# Redesigning a nanobody against a DUF3644 domain-containing protein

Our target is a DUF3644 domain-containing protein from Gammaproteobacteria.

Target sequence: MKSRSRSMLDKSISAMLSAIEIYNKPDFKYREESFSILCINAWELLFKSKVLSLSSNKIASLYAMEYRTLKNGTKSKLARPRRNRAENPMSISMFEAIRIITEEFGSEIEKAIIDNVTALTEIRDNSIHFINDDIMLSIKIQELGSASLQNYANLVKSWHGDILAKYN

Starting nanobody, numbered sequentially along the chain: EVKLVESGGGLVQPGGSLRLSCAASGSLSNYLDIGWYRQTPGKQRDLVADIEGKGTIYYGDSVKGRFTISRDNTKNTVYLQMNSLKPEDTAVYYCYGFDNDVVEYWGQGTQVTVSS

In silico complex, binder last:
Amino acid sequence: MKSRSRSMLDKSISAMLSAIEIYNKPDFKYREESFSILCINAWELLFKSKVLSLSSNKIASLYAMEYRTLKNGTKSKLARPRRNRAENPMSISMFEAIRIITEEFGSEIEKAIIDNVTALTEIRDNSIHFINDDIMLSIKIQELGSASLQNYANLVKSWHGDILAKYN
Amino acid sequence: EVKLVESGGGLVQPGGSLRLSCAASGSLSNYLDIGWYRQTPGKQRDLVADIEGKGTIYYGDSVKGRFTISRDNTKNTVYLQMNSLKPEDTAVYYCYGFDNDVVEYWGQGTQVTVSS
Repeated sequence: MKSRSRSMLDKSISAMLSAIEIYNKPDFKYREESFSILCINAWELLFKSKVLSLSSNKIASLYAMEYRTLKNGTKSKLARPRRNRAENPMSISMFEAIRIITEEFGSEIEKAIIDNVTALTEIRDNSIHFINDDIMLSIKIQELGSASLQNYANLVKSWHGDILAKYN
Repeated sequence: EVKLVESGGGLVQPGGSLRLSCAASGSLSNYLDIGWYRQTPGKQRDLVADIEGKGTIYYGDSVKGRFTISRDNTKNTVYLQMNSLKPEDTAVYYCYGFDNDVVEYWGQGTQVTVSS
């Protein structure tokens, strides 16, 4: 039985291990897009697990709020939960988690890490555009992916210790 | 008006047992999460145990294997069975609820003291 934060961290690690398998497969169709999705998912779970750890594992720390625009064009001062199309409350984004970690709790995340995950997110969001430029996408993913894996291992070690040592 | 009302705290000897109850106003199905936190002076509230709306249960590391959370949806009540109590379990125990409107609720707290 695990804490909520540890359960989410373990899912993050599983996602990154899956990304590594995709990254290393020769001739895998859409390898670069699949890697980006799994890698970003692993990072998002890592940041959310840190928010939970800093917030005493309270589930509320993971939920997004928004302000409604009033008829006069200004924002309401009353925050409301952001909801998806099924009317379920939505969790915070990866970048909202980063903001909470750095701005609300004062924990440092290197700019190089944020720049790297931002670049990977842009590739994921524009994947259709990059499909017809496979050589350039492959080169870019190799550069960003290698840095991302190193950054991930370093940050996990900094926040949680040598828990990745058992995975080689 | 949402209320979470704890009962069952008190003084107990080491190795003893207590059962805490939290009566929730309204249906437990309204909660994305409901459970128990505890606080010692000078420290933040730490998760003891909770149940998410889908039934997933989480425990704090220090209580694993000794405490059991359960719920009774017909009585809208959440229980914490505390066995093998240690002096380190001495704290104020709070019922916690988090509903579908993303609102947090805290009970008033109940003192648990484990001492000879």

Every structure and binding effect here is predicted by computation rather than measured.

## 1. D33→A/N100→R/V103→K

We begin with three changes to the binder. D33, in CDR1, forms a salt bridge with target R4 and rests against I59. In CDR3, N100 grazes target R83 and P89, while V103 has no lasting contact.

The predicted effect is favorable for binding, and this mutant becomes our reference, the design we build on.

A33 gives up the bridge but keeps target I59. R100 still only grazes its neighbors, and K103 finds no partner. These contacts don't explain the gain, and we cannot credit any single change.

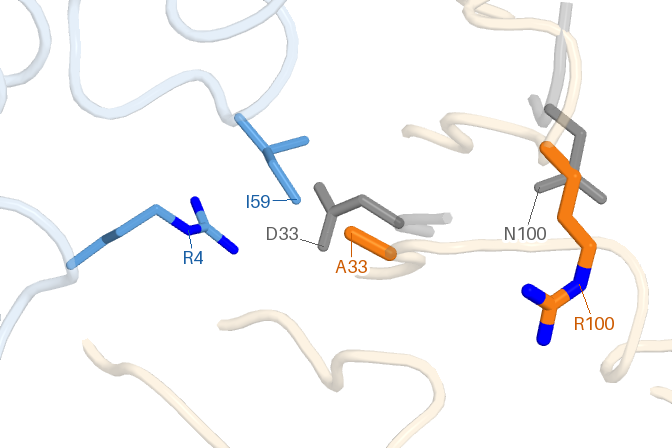
D33→A/N100→R near target R4 and I59, with old side chains gray, new ones orange and target residues blue. These views use one predicted model apiece and draw its polar contacts as dashes; the description keeps to bonds found in a majority of the models.

## 2. Y96→M

Binder Y96, at the base of CDR3, lies against target K58. Under Y96→M, the interface is expected to become weaker, so we keep the tyrosine.

Methionine only brushes target I59. Binder E104 and W106 both lose target K58, and binder R45 loses its backbone hydrogen bond to target S56. The ring probably holds the lysine where its other partners can reach it.

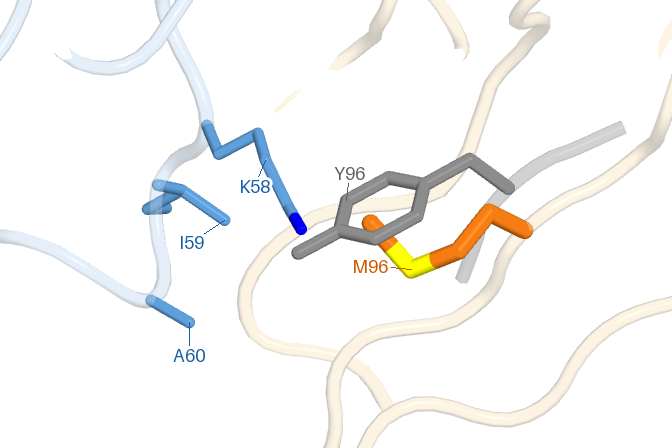
Y96→M beside target K58, I59 and A60.

## 3. L32→Y/D50→E/E104→L

Now each loop gets a change. In CDR1, L32 skims target I59, Y63 and P89. In CDR2, D50 pairs with target R4. In CDR3, E104 bridges to target K58 and touches A60.

Once these changes are introduced, the nanobody is predicted to bind far more weakly, and we discard them.

No reliable bound arrangement emerges. Extra bulk at 32, a longer acid at 50 or the missing charge at 104 could each be responsible.

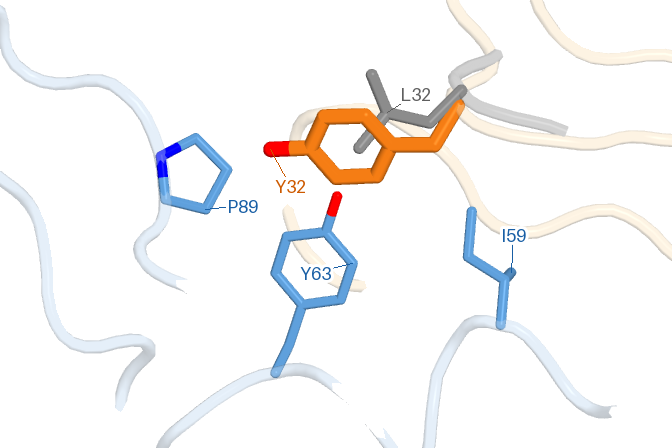
L32→Y laid onto the reference's pose, with target I59, Y63 and P89.

## 4. Y58→F

Binder Y58, in CDR2, lies across target S3, R4 and S7. What happens without its hydroxyl? In the Y58→F mutant, predicted recognition of the target is about equal to that of the reference, which we retain.

Phenylalanine covers the same residues, suggesting that the ring does the work.

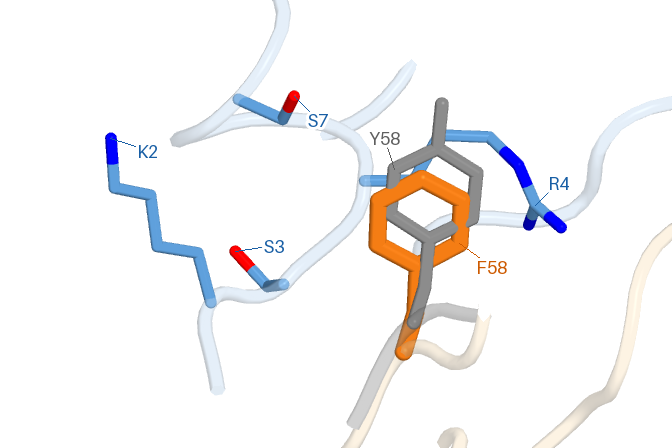
Y58→F beside target K2, S3, R4 and S7.

## 5. E52→L/Y59→N/F98→I

In CDR2, E52 forms a salt bridge with target R4, while Y59 touches target M1 and makes backbone hydrogen bonds with K2 and S3. In CDR3, F98 presses on target I59, A60 and Y63.

The computed effect is unfavorable for binding, and the reference stands.

N59 preserves the tyrosine's contacts, as backbone bonds need no particular side chain. L52 hardly reaches target R4, and I98 loses target Y63. Binder A33 and W106 also lose their packing, although V102 gains target A60. The broken salt bridge is a plausible cause, but it isn't isolated here.

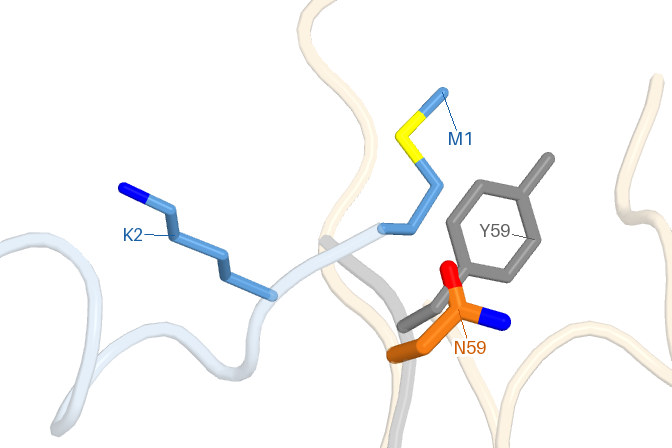
Y59→N beside target M1 and K2.

## 6. A33→I/D50→S/D101→I

Binder A33 sits against target I59, while binder D50 and D101 form salt bridges with target R4 and R83, respectively. Under these changes, the modelled interface becomes much weaker, so none is kept.

The mutant cannot be placed on the target with confidence. Removing acidic partners from both arginines is probably costly, and isoleucine may also crowd position 33.

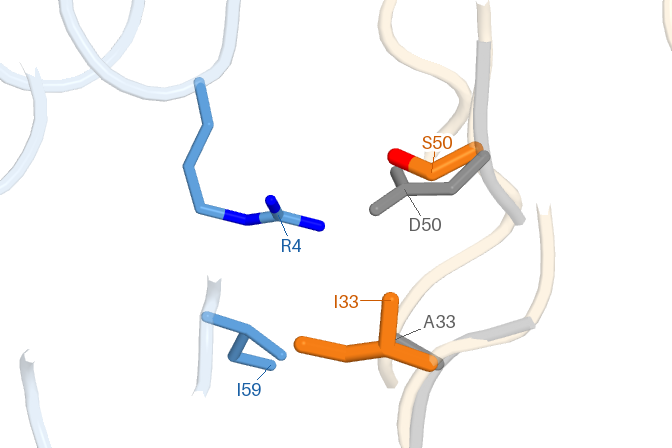
A33→I/D50→S laid onto the reference's pose, with target R4 and I59.

## 7. L32→V/Y58→R/E104→L

Binder L32 lightly touches target I59, Y63 and P89. Binder Y58 covers target S3, R4 and S7, and E104 pairs with target K58 while touching A60.

With these changes in place, the nanobody becomes a far weaker binder in the prediction, and we stay with the reference.

We have no dependable structure to inspect. An arginine beside target R4 could be repelled, and leucine cannot replace the salt bridge at 104.

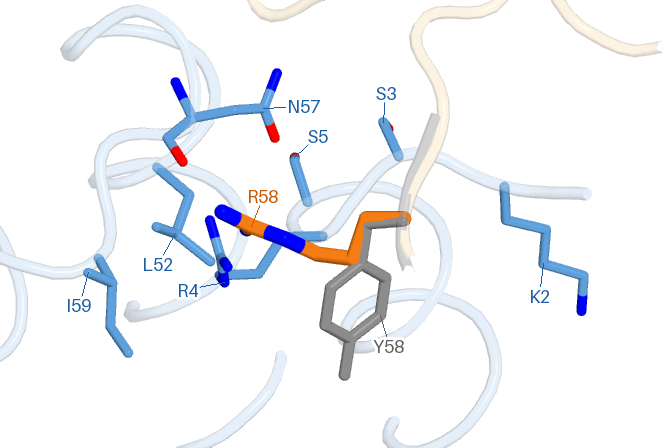
Y58→R laid onto the reference's pose, with target residues including K2, S3, R4 and N57.

## 8. D50→Y/F98→W/V102→I

Here three binder side chains grow. D50 pairs with target R4, F98 contacts target I59, A60 and Y63, and V102 nestles against target Y63, P81 and P89.

In this mutant, computed recognition is far poorer than in the reference, so we set it aside.

No convincing binding mode appears. The lost charge, crowding in CDR3, or both may be to blame.

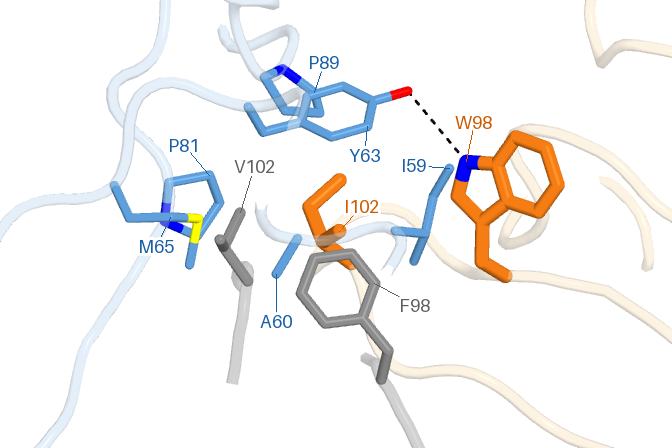
F98→W/V102→I among target I59, A60, Y63, M65, P81 and P89.

## 9. F98→A

Next, binder F98 alone changes, trading the ring that meets target I59, A60 and Y63 for a methyl group. The predicted effect is favorable for binding, and this is our new reference.

Alanine itself scarcely reaches target I59, but look at its surroundings. Binder L47 now meets target S3, E52 meets target I59, and V102 meets target A60. The ring may have been propping the surfaces apart, so a residue with many contacts can still be worth shrinking.

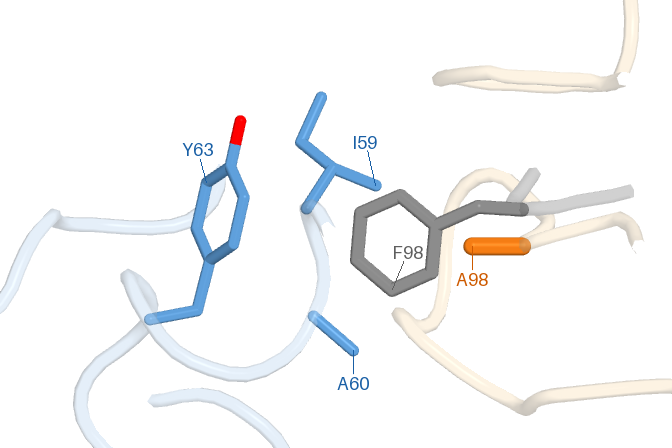
F98→A beside target I59, A60 and Y63.

## 10. G53→N

Binder G53, in CDR2, has no persistent contact with the target. Under G53→N, the interface is expected to become neither appreciably stronger nor weaker, and glycine stays.

Asparagine finds no partner either, which probably explains the indifference. Framework Q44 loses its hydrogen bond to target S56 at little apparent cost.

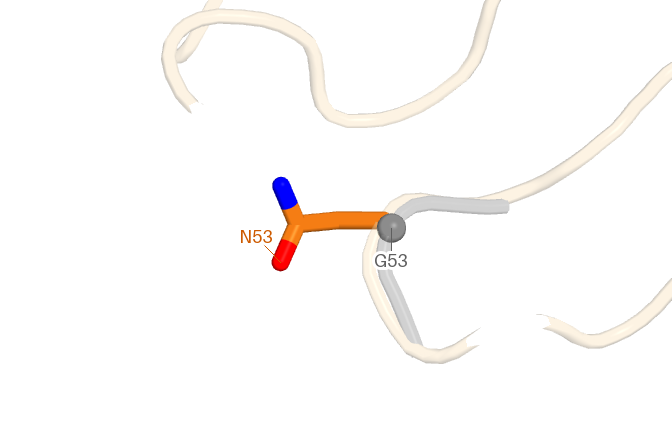
G53→N, with no target residue close enough to draw.

## 11. E52→W

Binder E52 now both bridges to target R4 and leans on I59. Once tryptophan is introduced, the nanobody is predicted to be a much weaker binder, so we keep the glutamate.

The mutant has no trustworthy placement on the target. Tryptophan removes a charge and adds a large ring beside the arginine, and either could disrupt the site.

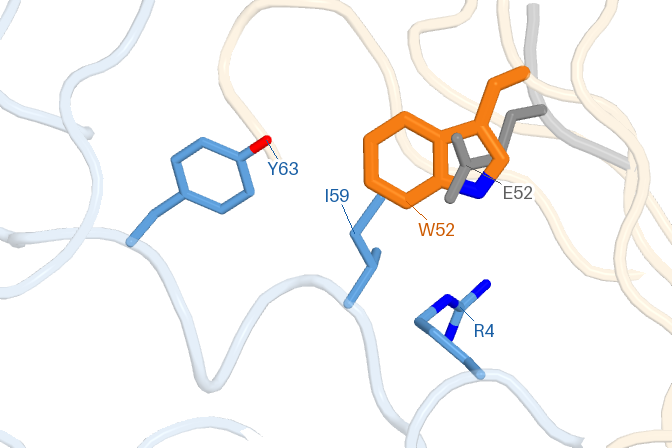
E52→W near target R4, I59 and Y63.

## 12. Y58→W

We return to binder Y58, over target S3, R4 and S7, with a larger aromatic. In the Y58→W mutant, modelled recognition is poorer than in the reference, and tyrosine remains.

Tryptophan keeps those contacts, but binder Y37 and Y59 lose hydrogen bonds to the backbone of target N57 and K2, respectively, and L47 loses target S3. The bigger ring seems to fit at its neighbors' expense.

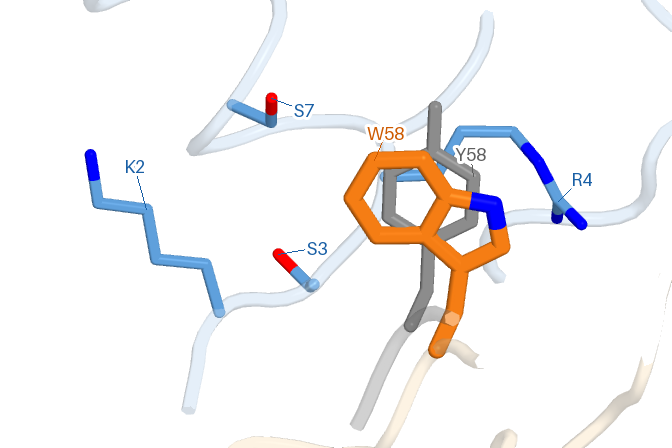
Y58→W beside target K2, S3, R4 and S7.

## 13. D50→Y

This time binder D50, which pairs with target R4, becomes tyrosine on its own. The computed effect is strongly unfavorable for binding, and the aspartate stays.

Y50 hydrogen-bonds to the backbone of target N57, and binder Y37 gains bonds to the backbone of target S56 and K58. But the bridge from position 50 is gone, as are binder E104's bridge to target K58 and some packing by binder L47 and E52. New hydrogen bonds apparently cannot repay those losses.

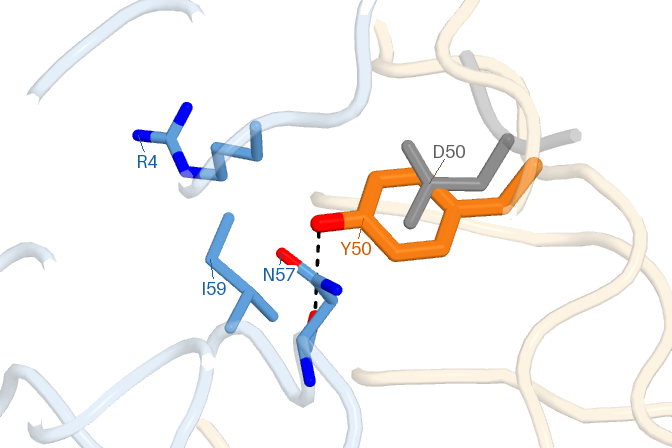
D50→Y near target R4, N57 and I59.

## 14. E52→M/Y58→T/V102→I

Binder E52 engages target R4 and I59, Y58 spans target S3, R4 and S7, and V102 contacts target A60, Y63, P81 and P89. Under these changes, the predicted interface becomes far weaker, and the reference holds.

M52 keeps only target I59, and T58 only target R4. I102 adds target M65, and binder D61 bonds to the backbone of target S3, but binder A33, L47 and Y59 lose contacts. The likeliest problem is stripping both an acid and a ring from around the arginine.

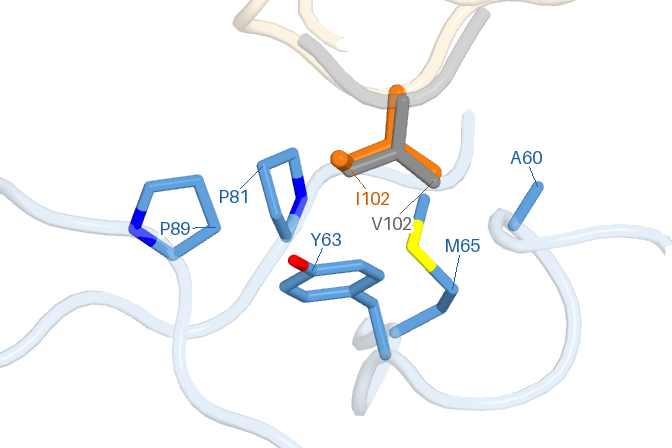
V102→I among target A60, Y63, M65, P81 and P89.

## 15. Y31→F/A98→V/K103→E

Binder Y31 and K103 make no consistent contact, and A98 just grazes target I59. Once these changes are introduced, the nanobody is expected to bind about as tightly as before, so we don't adopt them.

F31 and E103 stay unengaged, while V98 settles against target I59 and A60. Target S56 trades a hydrogen bond with binder Q44 for one with Y37. Position 98 seems to have room for valine, and the charge at 103 may matter little, though effects could cancel.

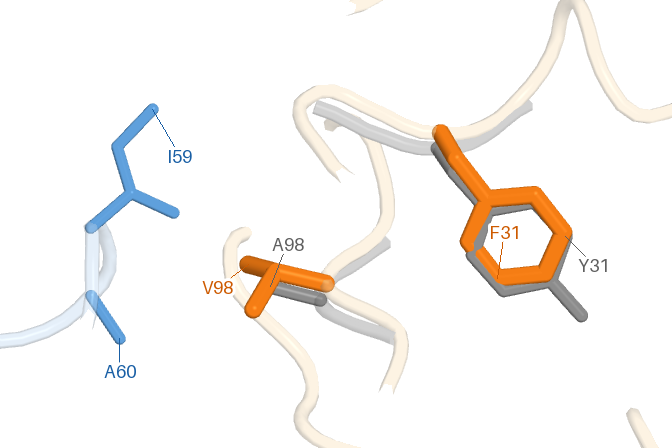
Y31→F/A98→V with target I59 and A60.

## 16. Y58→E

Binder Y58 rests on target S3, R4 and S7. What about an acid beside that arginine? In the Y58→E mutant, predicted recognition is far poorer than in the reference, which we keep.

No well-defined complex results. Since phenylalanine is tolerated here, we can infer that the site needs a flat packing surface, which an opposite charge cannot replace.

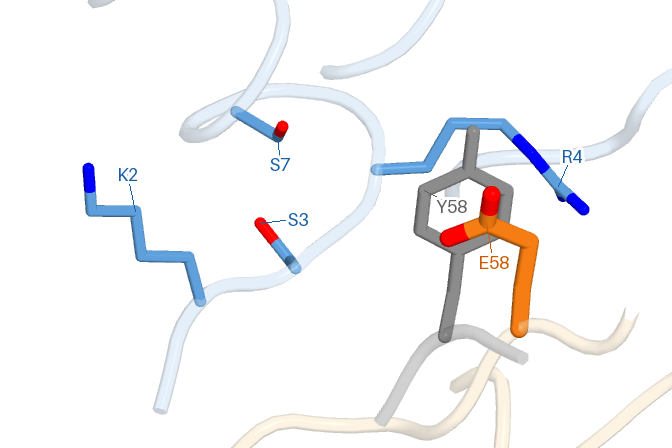
Y58→E near target K2, S3, R4 and S7.

## 17. R100→Q/D101→I/E104→M

These changes remove three charges from CDR3. R100 brushes target R83 and P89, D101 bridges to target R83, and E104 bridges to target K58 while lying against it and A60.

The predicted effect is strongly unfavorable for binding, and the reference is unchanged.

Q100 and I101 make only glancing contacts, and M104 keeps the packing without the bridge. Binder Y96 loses target K58 and L47 loses target S3, although Y37 gains a bond to the backbone of target S56. The missing salt bridges probably drive the decline, but we cannot separate their shares.

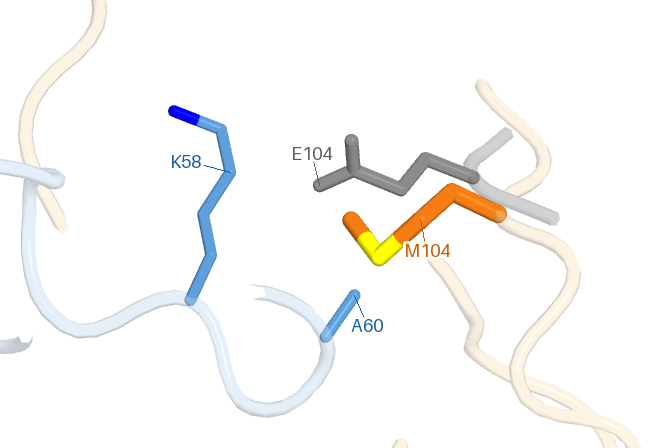
E104→M beside target K58 and A60.

## What this target wants from a binder

The best design is mutant 9, carrying D33→A/F98→A/N100→R/V103→K. It is predicted to bind far better than the starting nanobody, with moderate confidence in the modelled interface.

Final sequence: EVKLVESGGGLVQPGGSLRLSCAASGSLSNYLAIGWYRQTPGKQRDLVADIEGKGTIYYGDSVKGRFTISRDNTKNTVYLQMNSLKPEDTAVYYCYGADRDVKEYWGQGTQVTVSS

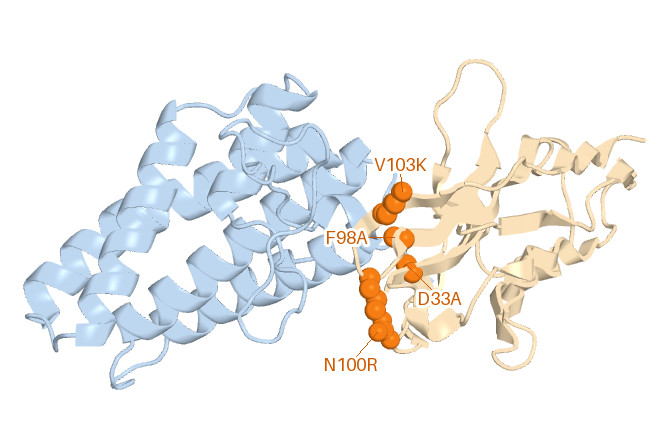
The whole final complex, with the target pale blue, the binder pale orange and side chains that differ from the start as orange spheres.

The predictions favor acids facing the target's positive charges: binder D50 and E52 at target R4, D101 at target R83, and E104 at target K58. Single changes support the first two, while the evidence for the others comes from combined changes.

They also favor well-sized rings against those long basic side chains: tyrosine or phenylalanine at binder position 58 for target R4, and tyrosine at 96 for target K58. Binder position 98 does best small, with alanine or perhaps valine facing target I59, while V102 supplies nonpolar contact with target A60, Y63, P81 and P89.

What the predictions advise against is replacing those acids with bulky or nonpolar residues, putting an acid or a larger ring at binder position 58, and filling position 98 with a large aromatic. A side chain should be judged by what it lets its neighbors do, as well as by what it touches.